# An antibody interface built around a strand glutamate

A glutamate on a β-strand lies at the heart of this site on a flavin reductase like domain-containing protein from Streptomycetaceae. The binder, an antibody Fv, forms hydrogen bonds to both its side chain and its backbone while reaching across to neighbouring strands and loops. All structures and binding effects described here are computed predictions, not experimental findings.

Target sequence: MRLFPTGVALLCTGTGDKAVGMTINALMSVSLTPPRILVSVLNTARAHPVLSASRSFTVHLLSDRQTTTAGQFASREKPAGTALEDLVEQDVLPGALATLWCSVEEVFQGGDHSLFLSRVESIGHGEEDGEPLIFHRGALGTKQQ

Starting Fv: VH: QVQLQESGPGLVKPSETLSLTCTVSGFSVSYTSLHWVRQAPGKGLEWLGVIYFLEDTQYNTPFTSRLTISVDTSKNQFSLKLSSVTAADTAVYYCARLSRAESSHWGQGTLVTVSS VL: EIVLTQSPDFQSVTPKEKVTITCRASQSVSFLLHWYQQKPDQSPKLLIKHADVLESGIPSRFSGSGSGTDFTLTINSLEAEDAATYYCQQTRSDLWTFGQGTKLEIK

Numbering runs sequentially along each chain, with binder residues marked heavy-chain or light-chain. The central glutamate is target Glu121. Each variant is made from and compared with the baseline, the best design so far.

## The charged flank and the Glu121 strand

The light-chain Asp94Met variant, set against the baseline, is predicted to be a far weaker binder. The aspartate, in CDR-L3, forms salt bridges with target Arg36 and Arg119. Neutral methionine cannot pair with these charges, which probably explains the loss, although the variant yields no reliable bound structure to inspect.

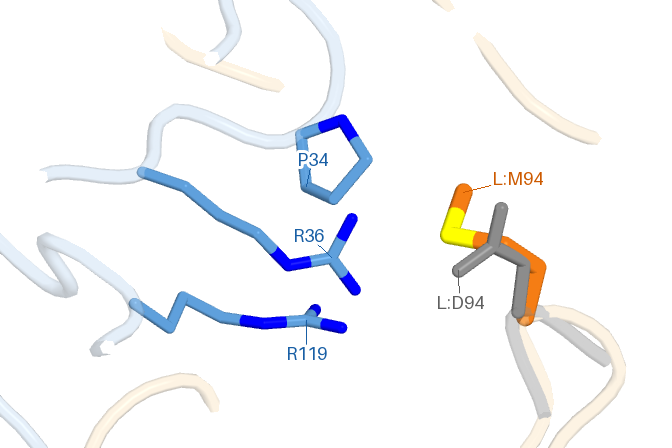
Light-chain Asp94Met is laid onto the baseline pose near target Pro34, Arg36 and Arg119, with the old side chain gray, the new one orange and target residues blue. Here and below, any dashes link polar atoms that lie close in one sampled model; a bond that most other predictions lack is treated as absent in the text.

The heavy-chain Phe53Trp + Leu54Glu + Ser99Tyr variant looks like a far worse binder in the prediction. In the baseline, CDR-H2 lays its phenylalanine against target Pro35 and the strand from Val120 to Ile123, and its leucine against target Leu32. The CDR-H3 serine hydrogen-bonds to target Glu121. Extra bulk or misplaced charge could disturb these contacts, but no dependable complex emerges and no single substitution can be blamed.

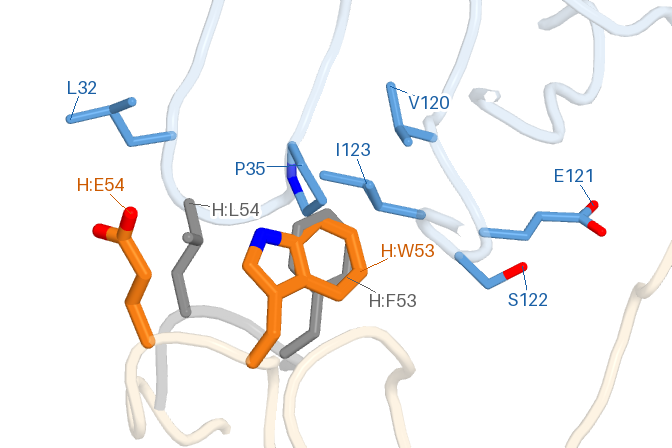
Heavy-chain Phe53Trp + Leu54Glu is shown with target Leu32, Pro35 and Val120 through Ile123.

The heavy-chain Ala101Ile form is expected to grip the target less tightly. Alanine fits against target Trp101 and Cys102 while its backbone bonds to Glu121. Isoleucine touches more of the target, including Ser56 and Ser103, but loses that bond. Heavy-chain Ser99 also releases target Glu121, and heavy-chain Glu102 leaves target Trp101, suggesting that the larger side chain displaces the loop.

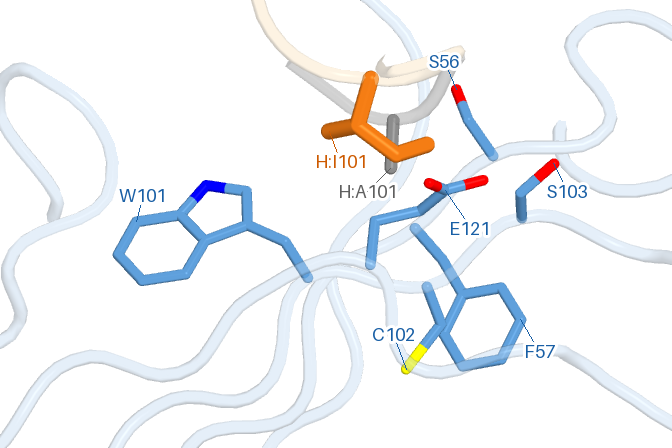
Heavy-chain Ala101Ile is shown with target Ser56, Trp101, Cys102, Ser103 and Glu121.

Heavy-chain Ser99Gly sends predicted binding far below the baseline. Glycine lacks the hydroxyl that bonds to target Glu121 and makes a loop more flexible. Either effect could matter, but the variant cannot be placed on the target with confidence.

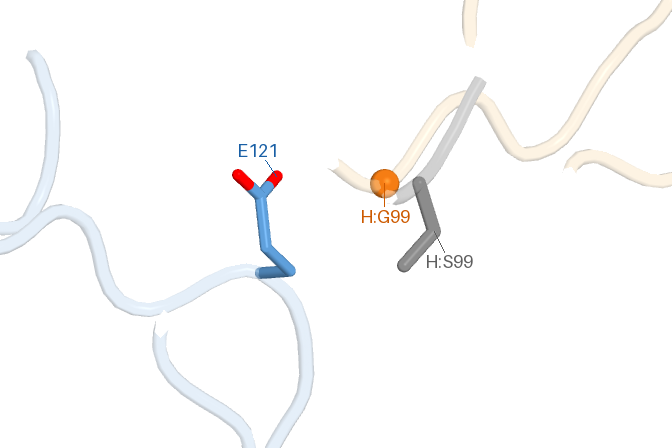
Heavy-chain Ser99Gly is shown beside target Glu121.

## Around target Trp101 and Ile123

Heavy-chain Tyr31Arg, within CDR-H1, is predicted to favor binding and enters the baseline. Both residues make the same main-chain hydrogen bond with the backbone of target Ile123, so the contacts do not explain the gain.

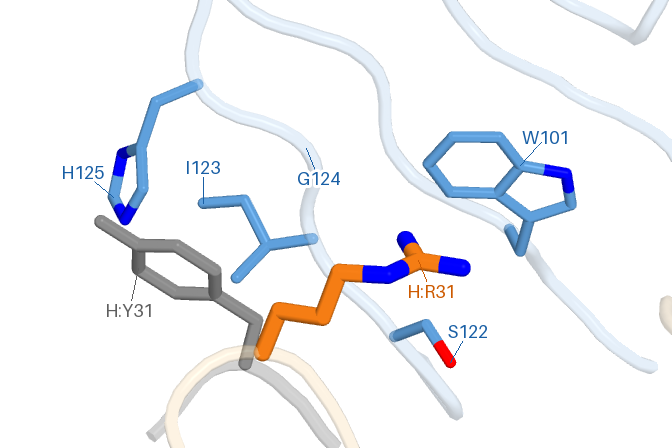
Heavy-chain Tyr31Arg is shown with target Trp101 and Ser122 through His125.

The heavy-chain Glu102Trp + light-chain Phe31Tyr + light-chain Val53Phe variant, set against the baseline, is a far weaker binder by computation. In the starting complex, the glutamate meets target Trp101 and Ser122, the phenylalanine covers target Arg55, Val104 and Glu105, and the valine grazes target Ala53 and Ser54. Every substitution adds bulk, so crowding is plausible, but there is no trustworthy structure to show where.

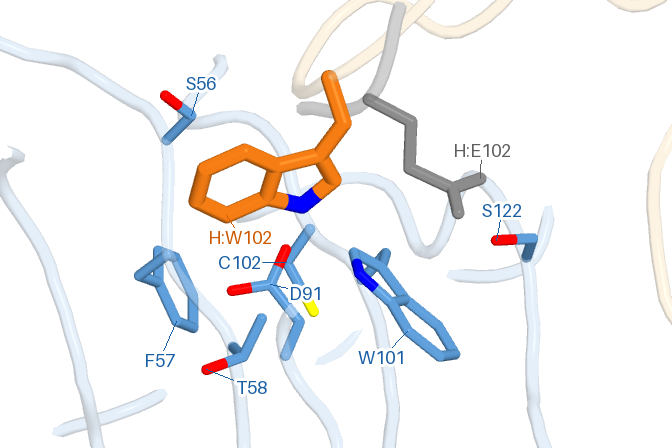
Heavy-chain Glu102Trp is shown with target Asp91, Trp101, Cys102 and Ser122.

The heavy-chain Arg100Phe variant looks like a better binder in the model and becomes the baseline. The backbone at this position keeps its hydrogen bond to target Glu121, while nearby heavy-chain Glu102 gains one to target Trp101. The benefit may be indirect, arising from how CDR-H3 sits.

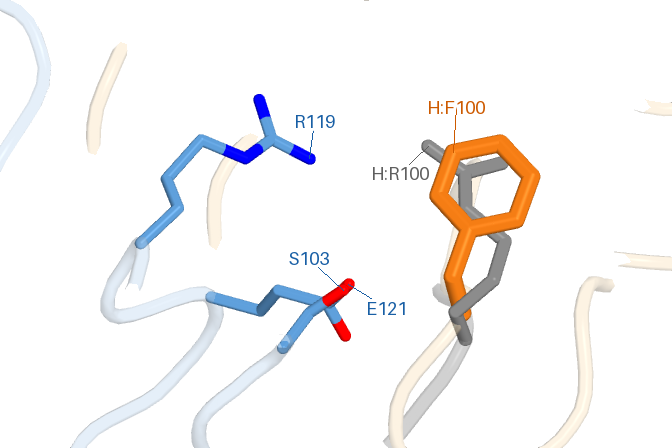
Heavy-chain Arg100Phe is shown with target Ser103, Arg119 and Glu121.

## Polar partners of target Arg55, Glu121 and Arg119

The light-chain Asp52Trp form is predicted to grip less tightly. The CDR-L2 aspartate makes a salt bridge with target Arg55, whereas tryptophan simply rests against Ala53 and Arg55. The bond from heavy-chain Glu102 to target Trp101 also disappears. Added surface seems a poor exchange for a charge pair here.

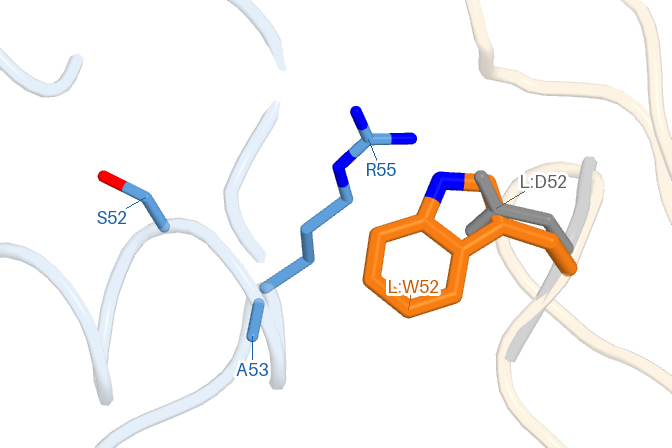
Light-chain Asp52Trp is shown with target Ser52, Ala53 and Arg55.

With heavy-chain Ser99Ile, computed binding is down from the baseline. Isoleucine touches target Glu121 but cannot replace the serine's hydrogen bond, and heavy-chain Phe53 loses contact with target Glu121 and Ser122. Together with the glycine result, this suggests that the position needs a small hydrogen-bond donor.

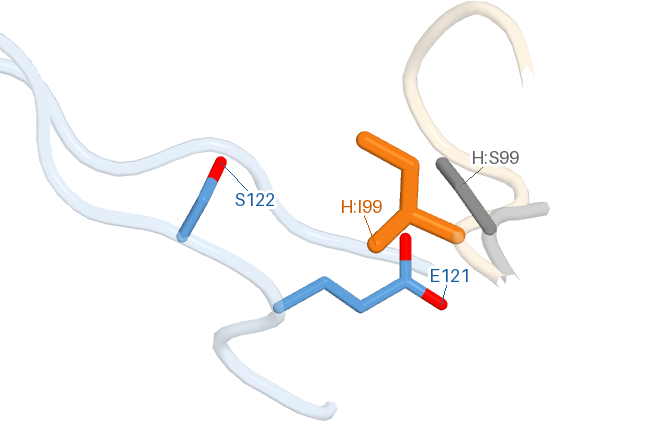
Heavy-chain Ser99Ile is shown with target Glu121 and Ser122.

Heavy-chain Leu54Pro + heavy-chain Ser104Asn + light-chain Trp96Tyr is predicted to disfavor binding. Proline gives up the leucine's contact with target Leu32, and neither serine nor asparagine engages the target steadily. Tyrosine hydrogen-bonds to target Arg119, where tryptophan offers a broad ring for packing. Heavy-chain Glu102 again loses its bond to target Trp101. Reduced packing may contribute, but the effects cannot be separated.

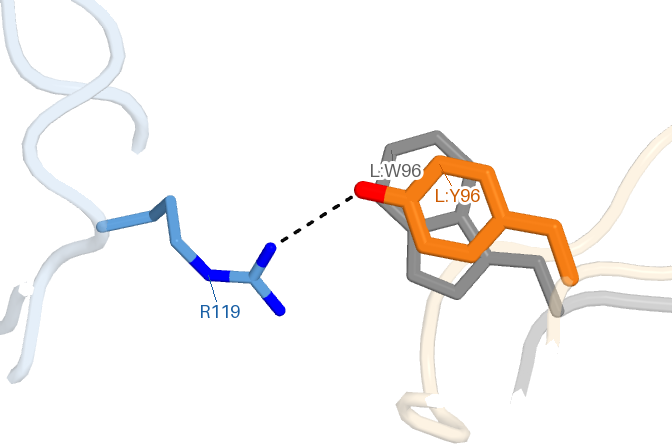
Light-chain Trp96Tyr is shown beside target Arg119.

## The Val104 patch and the rim of the site

The light-chain Phe31Ile variant, set against the baseline, is modelled as a weaker binder. The CDR-L1 phenylalanine spans target Arg55, Val104 and Glu105, but isoleucine reaches only Arg55. Elsewhere, heavy-chain Arg31 shifts from target His125 to Trp101. Hydrophobicity alone apparently cannot replace the reach of a flat ring.

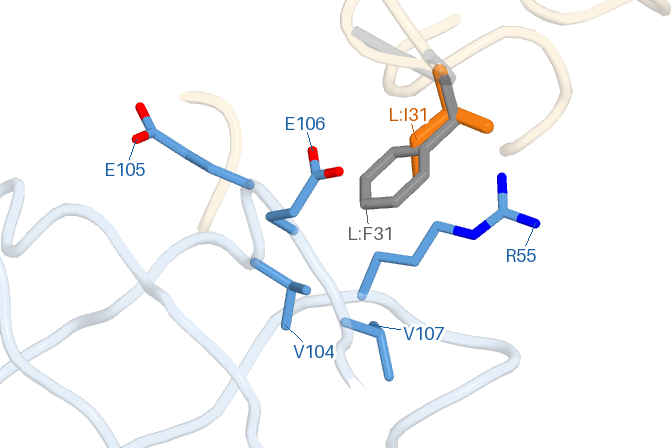
Light-chain Phe31Ile is shown with target Arg55 and Val104 through Val107.

The light-chain Phe31Asn variant looks like a far worse binder in the prediction. Small, polar asparagine only brushes target Arg55 and loses Val104 and Glu105. A new hydrogen bond from heavy-chain Arg97 to target Ser122 evidently does not compensate.

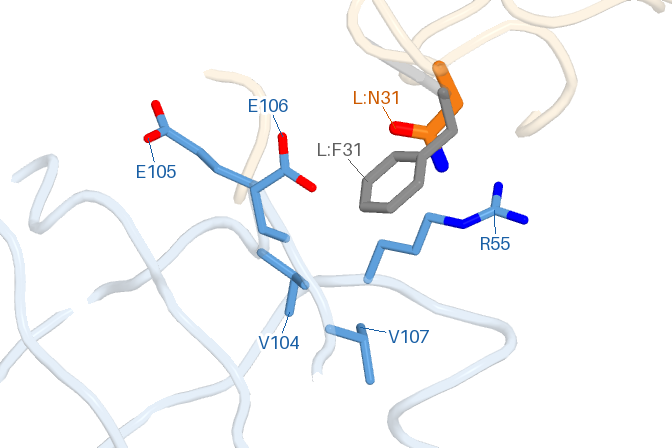
Light-chain Phe31Asn is shown with target Arg55, Val104 and Glu105.

The heavy-chain Arg31Glu + Thr32Ile + Asp56Glu form is expected to grip about as tightly as the baseline and is not carried forward. Heavy-chain Glu31 keeps the backbone bond to target Ile123 and leans on that residue instead of His125. Heavy-chain positions 32 and 33 lose their bonds to the target Glu121 backbone, and position 56 loses its bond to target Thr33 while still touching it. New contacts, from heavy-chain Leu54 to target Pro35 and heavy-chain Arg97 to target Ser122, may offset these losses.

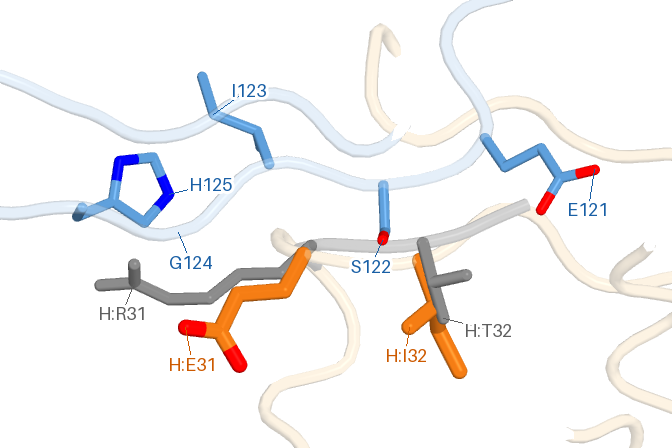
Heavy-chain Arg31Glu + Thr32Ile is shown with target Glu121 through His125.

With light-chain Phe31Glu, predicted binding is down. Glutamate forms a salt bridge with target Arg55 but gives up the ring's contacts with Val104 and Glu105. Light-chain His50 gains a bond to the target Arg55 backbone, while heavy-chain Glu102 loses its bond to target Trp101. The charge pair appears to be worth less than the packing it replaces.

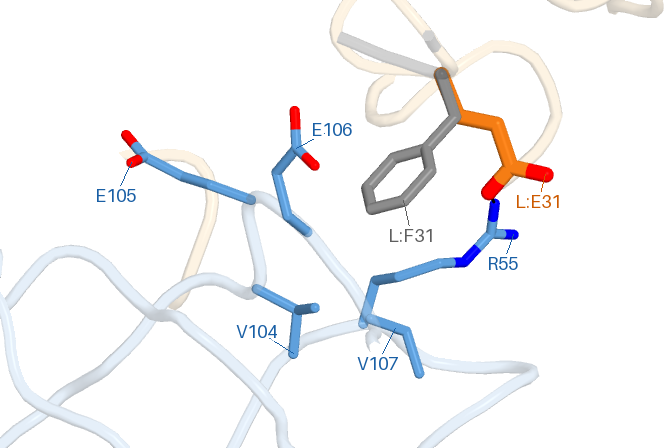
Light-chain Phe31Glu is shown with target Arg55 and Val104 through Val107.

Heavy-chain Tyr52Leu, within CDR-H2, has a roughly neutral influence on modelled binding, and the baseline keeps tyrosine. The ring lies along target Thr33, Pro34 and Pro35. Leucine misses Pro35, but heavy-chain Leu54 takes up that contact, perhaps cushioning the change. Heavy-chain Arg31 leaves target His125, and heavy-chain Glu102 loses its bond to target Trp101, with no clear net cost.

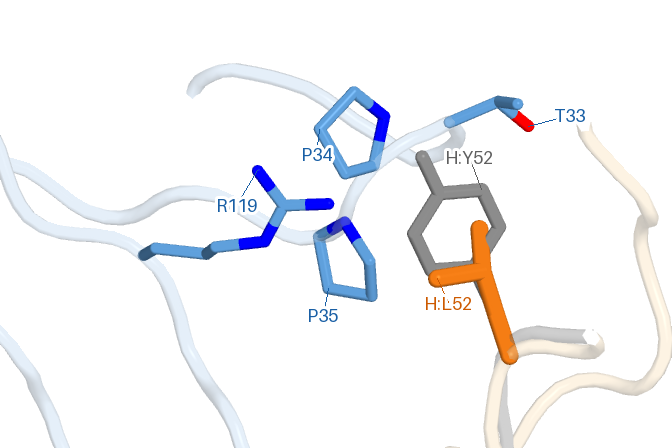
Heavy-chain Tyr52Leu is shown with target Thr33, Pro34, Pro35 and Arg119.

The light-chain Phe31Asp variant, set against the baseline, is predicted to be a weaker binder. Like glutamate, aspartate pairs with target Arg55 and leaves Val104 and Glu105 uncovered, while heavy-chain Arg97 gains a bond to target Ser122. The salt bridge may explain why aspartate costs less than the similarly sized asparagine.

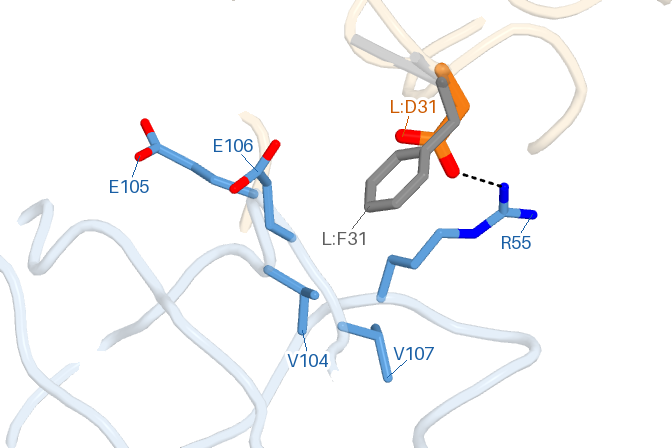
Light-chain Phe31Asp is shown with target Arg55, Val104 and Glu105.

The heavy-chain Arg31Glu + heavy-chain Glu102Gln + light-chain Val53Ile variant looks like a better binder by computation and becomes the baseline. Heavy-chain Glu31 preserves the contacts with target Ile123 and His125. Glutamine removes a negative charge close to target Asp91, stays against Trp101, and moves its hydrogen bond from Trp101 to Ser122. Isoleucine settles against target Ser54 and Arg55, where valine only skims Ala53 and Ser54. Reduced repulsion and fuller packing are both plausible causes, but neither is tested alone.

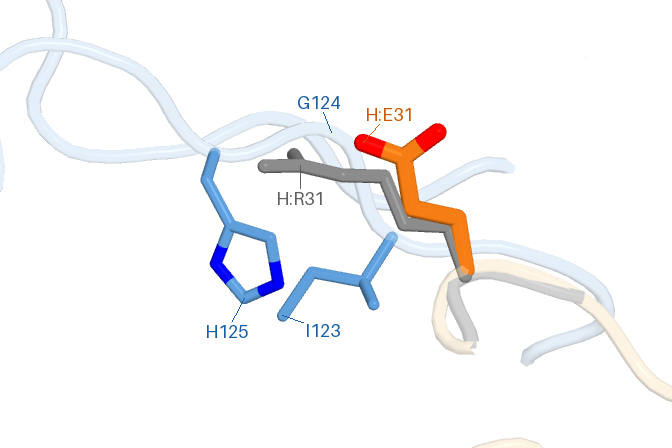
Heavy-chain Arg31Glu is shown with target Ile123, Gly124 and His125.

## The whole interface

This last variant is the best overall, with a confidently modelled interface and far better predicted binding than the start. It differs from the starting Fv by heavy-chain Tyr31Glu + Arg100Phe + Glu102Gln and light-chain Val53Ile.

Final Fv: VH: QVQLQESGPGLVKPSETLSLTCTVSGFSVSETSLHWVRQAPGKGLEWLGVIYFLEDTQYNTPFTSRLTISVDTSKNQFSLKLSSVTAADTAVYYCARLSFAQSSHWGQGTLVTVSS VL: EIVLTQSPDFQSVTPKEKVTITCRASQSVSFLLHWYQQKPDQSPKLLIKHADILESGIPSRFSGSGSGTDFTLTINSLEAEDAATYYCQQTRSDLWTFGQGTKLEIK

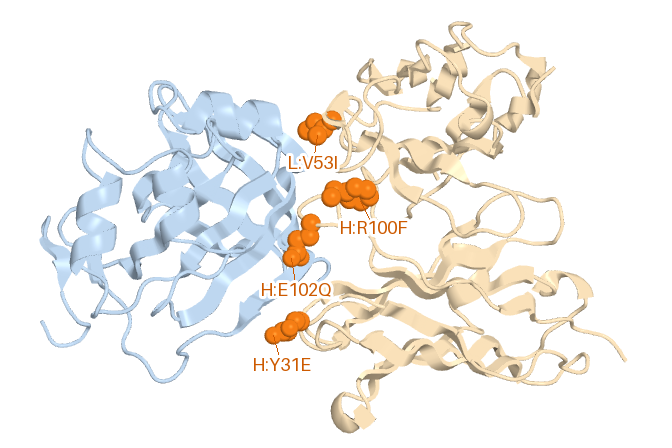
The final complex shows the target in pale blue and the binder in pale orange, with side chains that differ from the start as orange spheres.

The predictions favor a close, hydrogen-bonded fit around target Glu121, with a small hydroxyl at heavy-chain position 99 and a small side chain at 101. Phenylalanine is preferred to arginine between them. CDR-H1 pairs with the same strand largely through its backbone and accepts varied side chains at heavy-chain position 31. CDR-H2 covers the target Pro35 loop with hydrophobic residues, and either tyrosine or leucine serves at heavy-chain position 52.

On the light chain, they favor phenylalanine at position 31 to span target Arg55, Val104 and Glu105, and aspartates at 52 and 94 to meet target Arg55 and Arg36. A neutral amide at heavy-chain position 102 and isoleucine at light-chain position 53 are supported only as part of a combination. The predictions disfavor adding bulk at heavy-chain positions 99 or 101, removing the serine hydroxyl, replacing those light-chain aspartates with hydrophobic residues, and trading the light-chain Phe31 ring for a smaller side chain, even one that makes a salt bridge.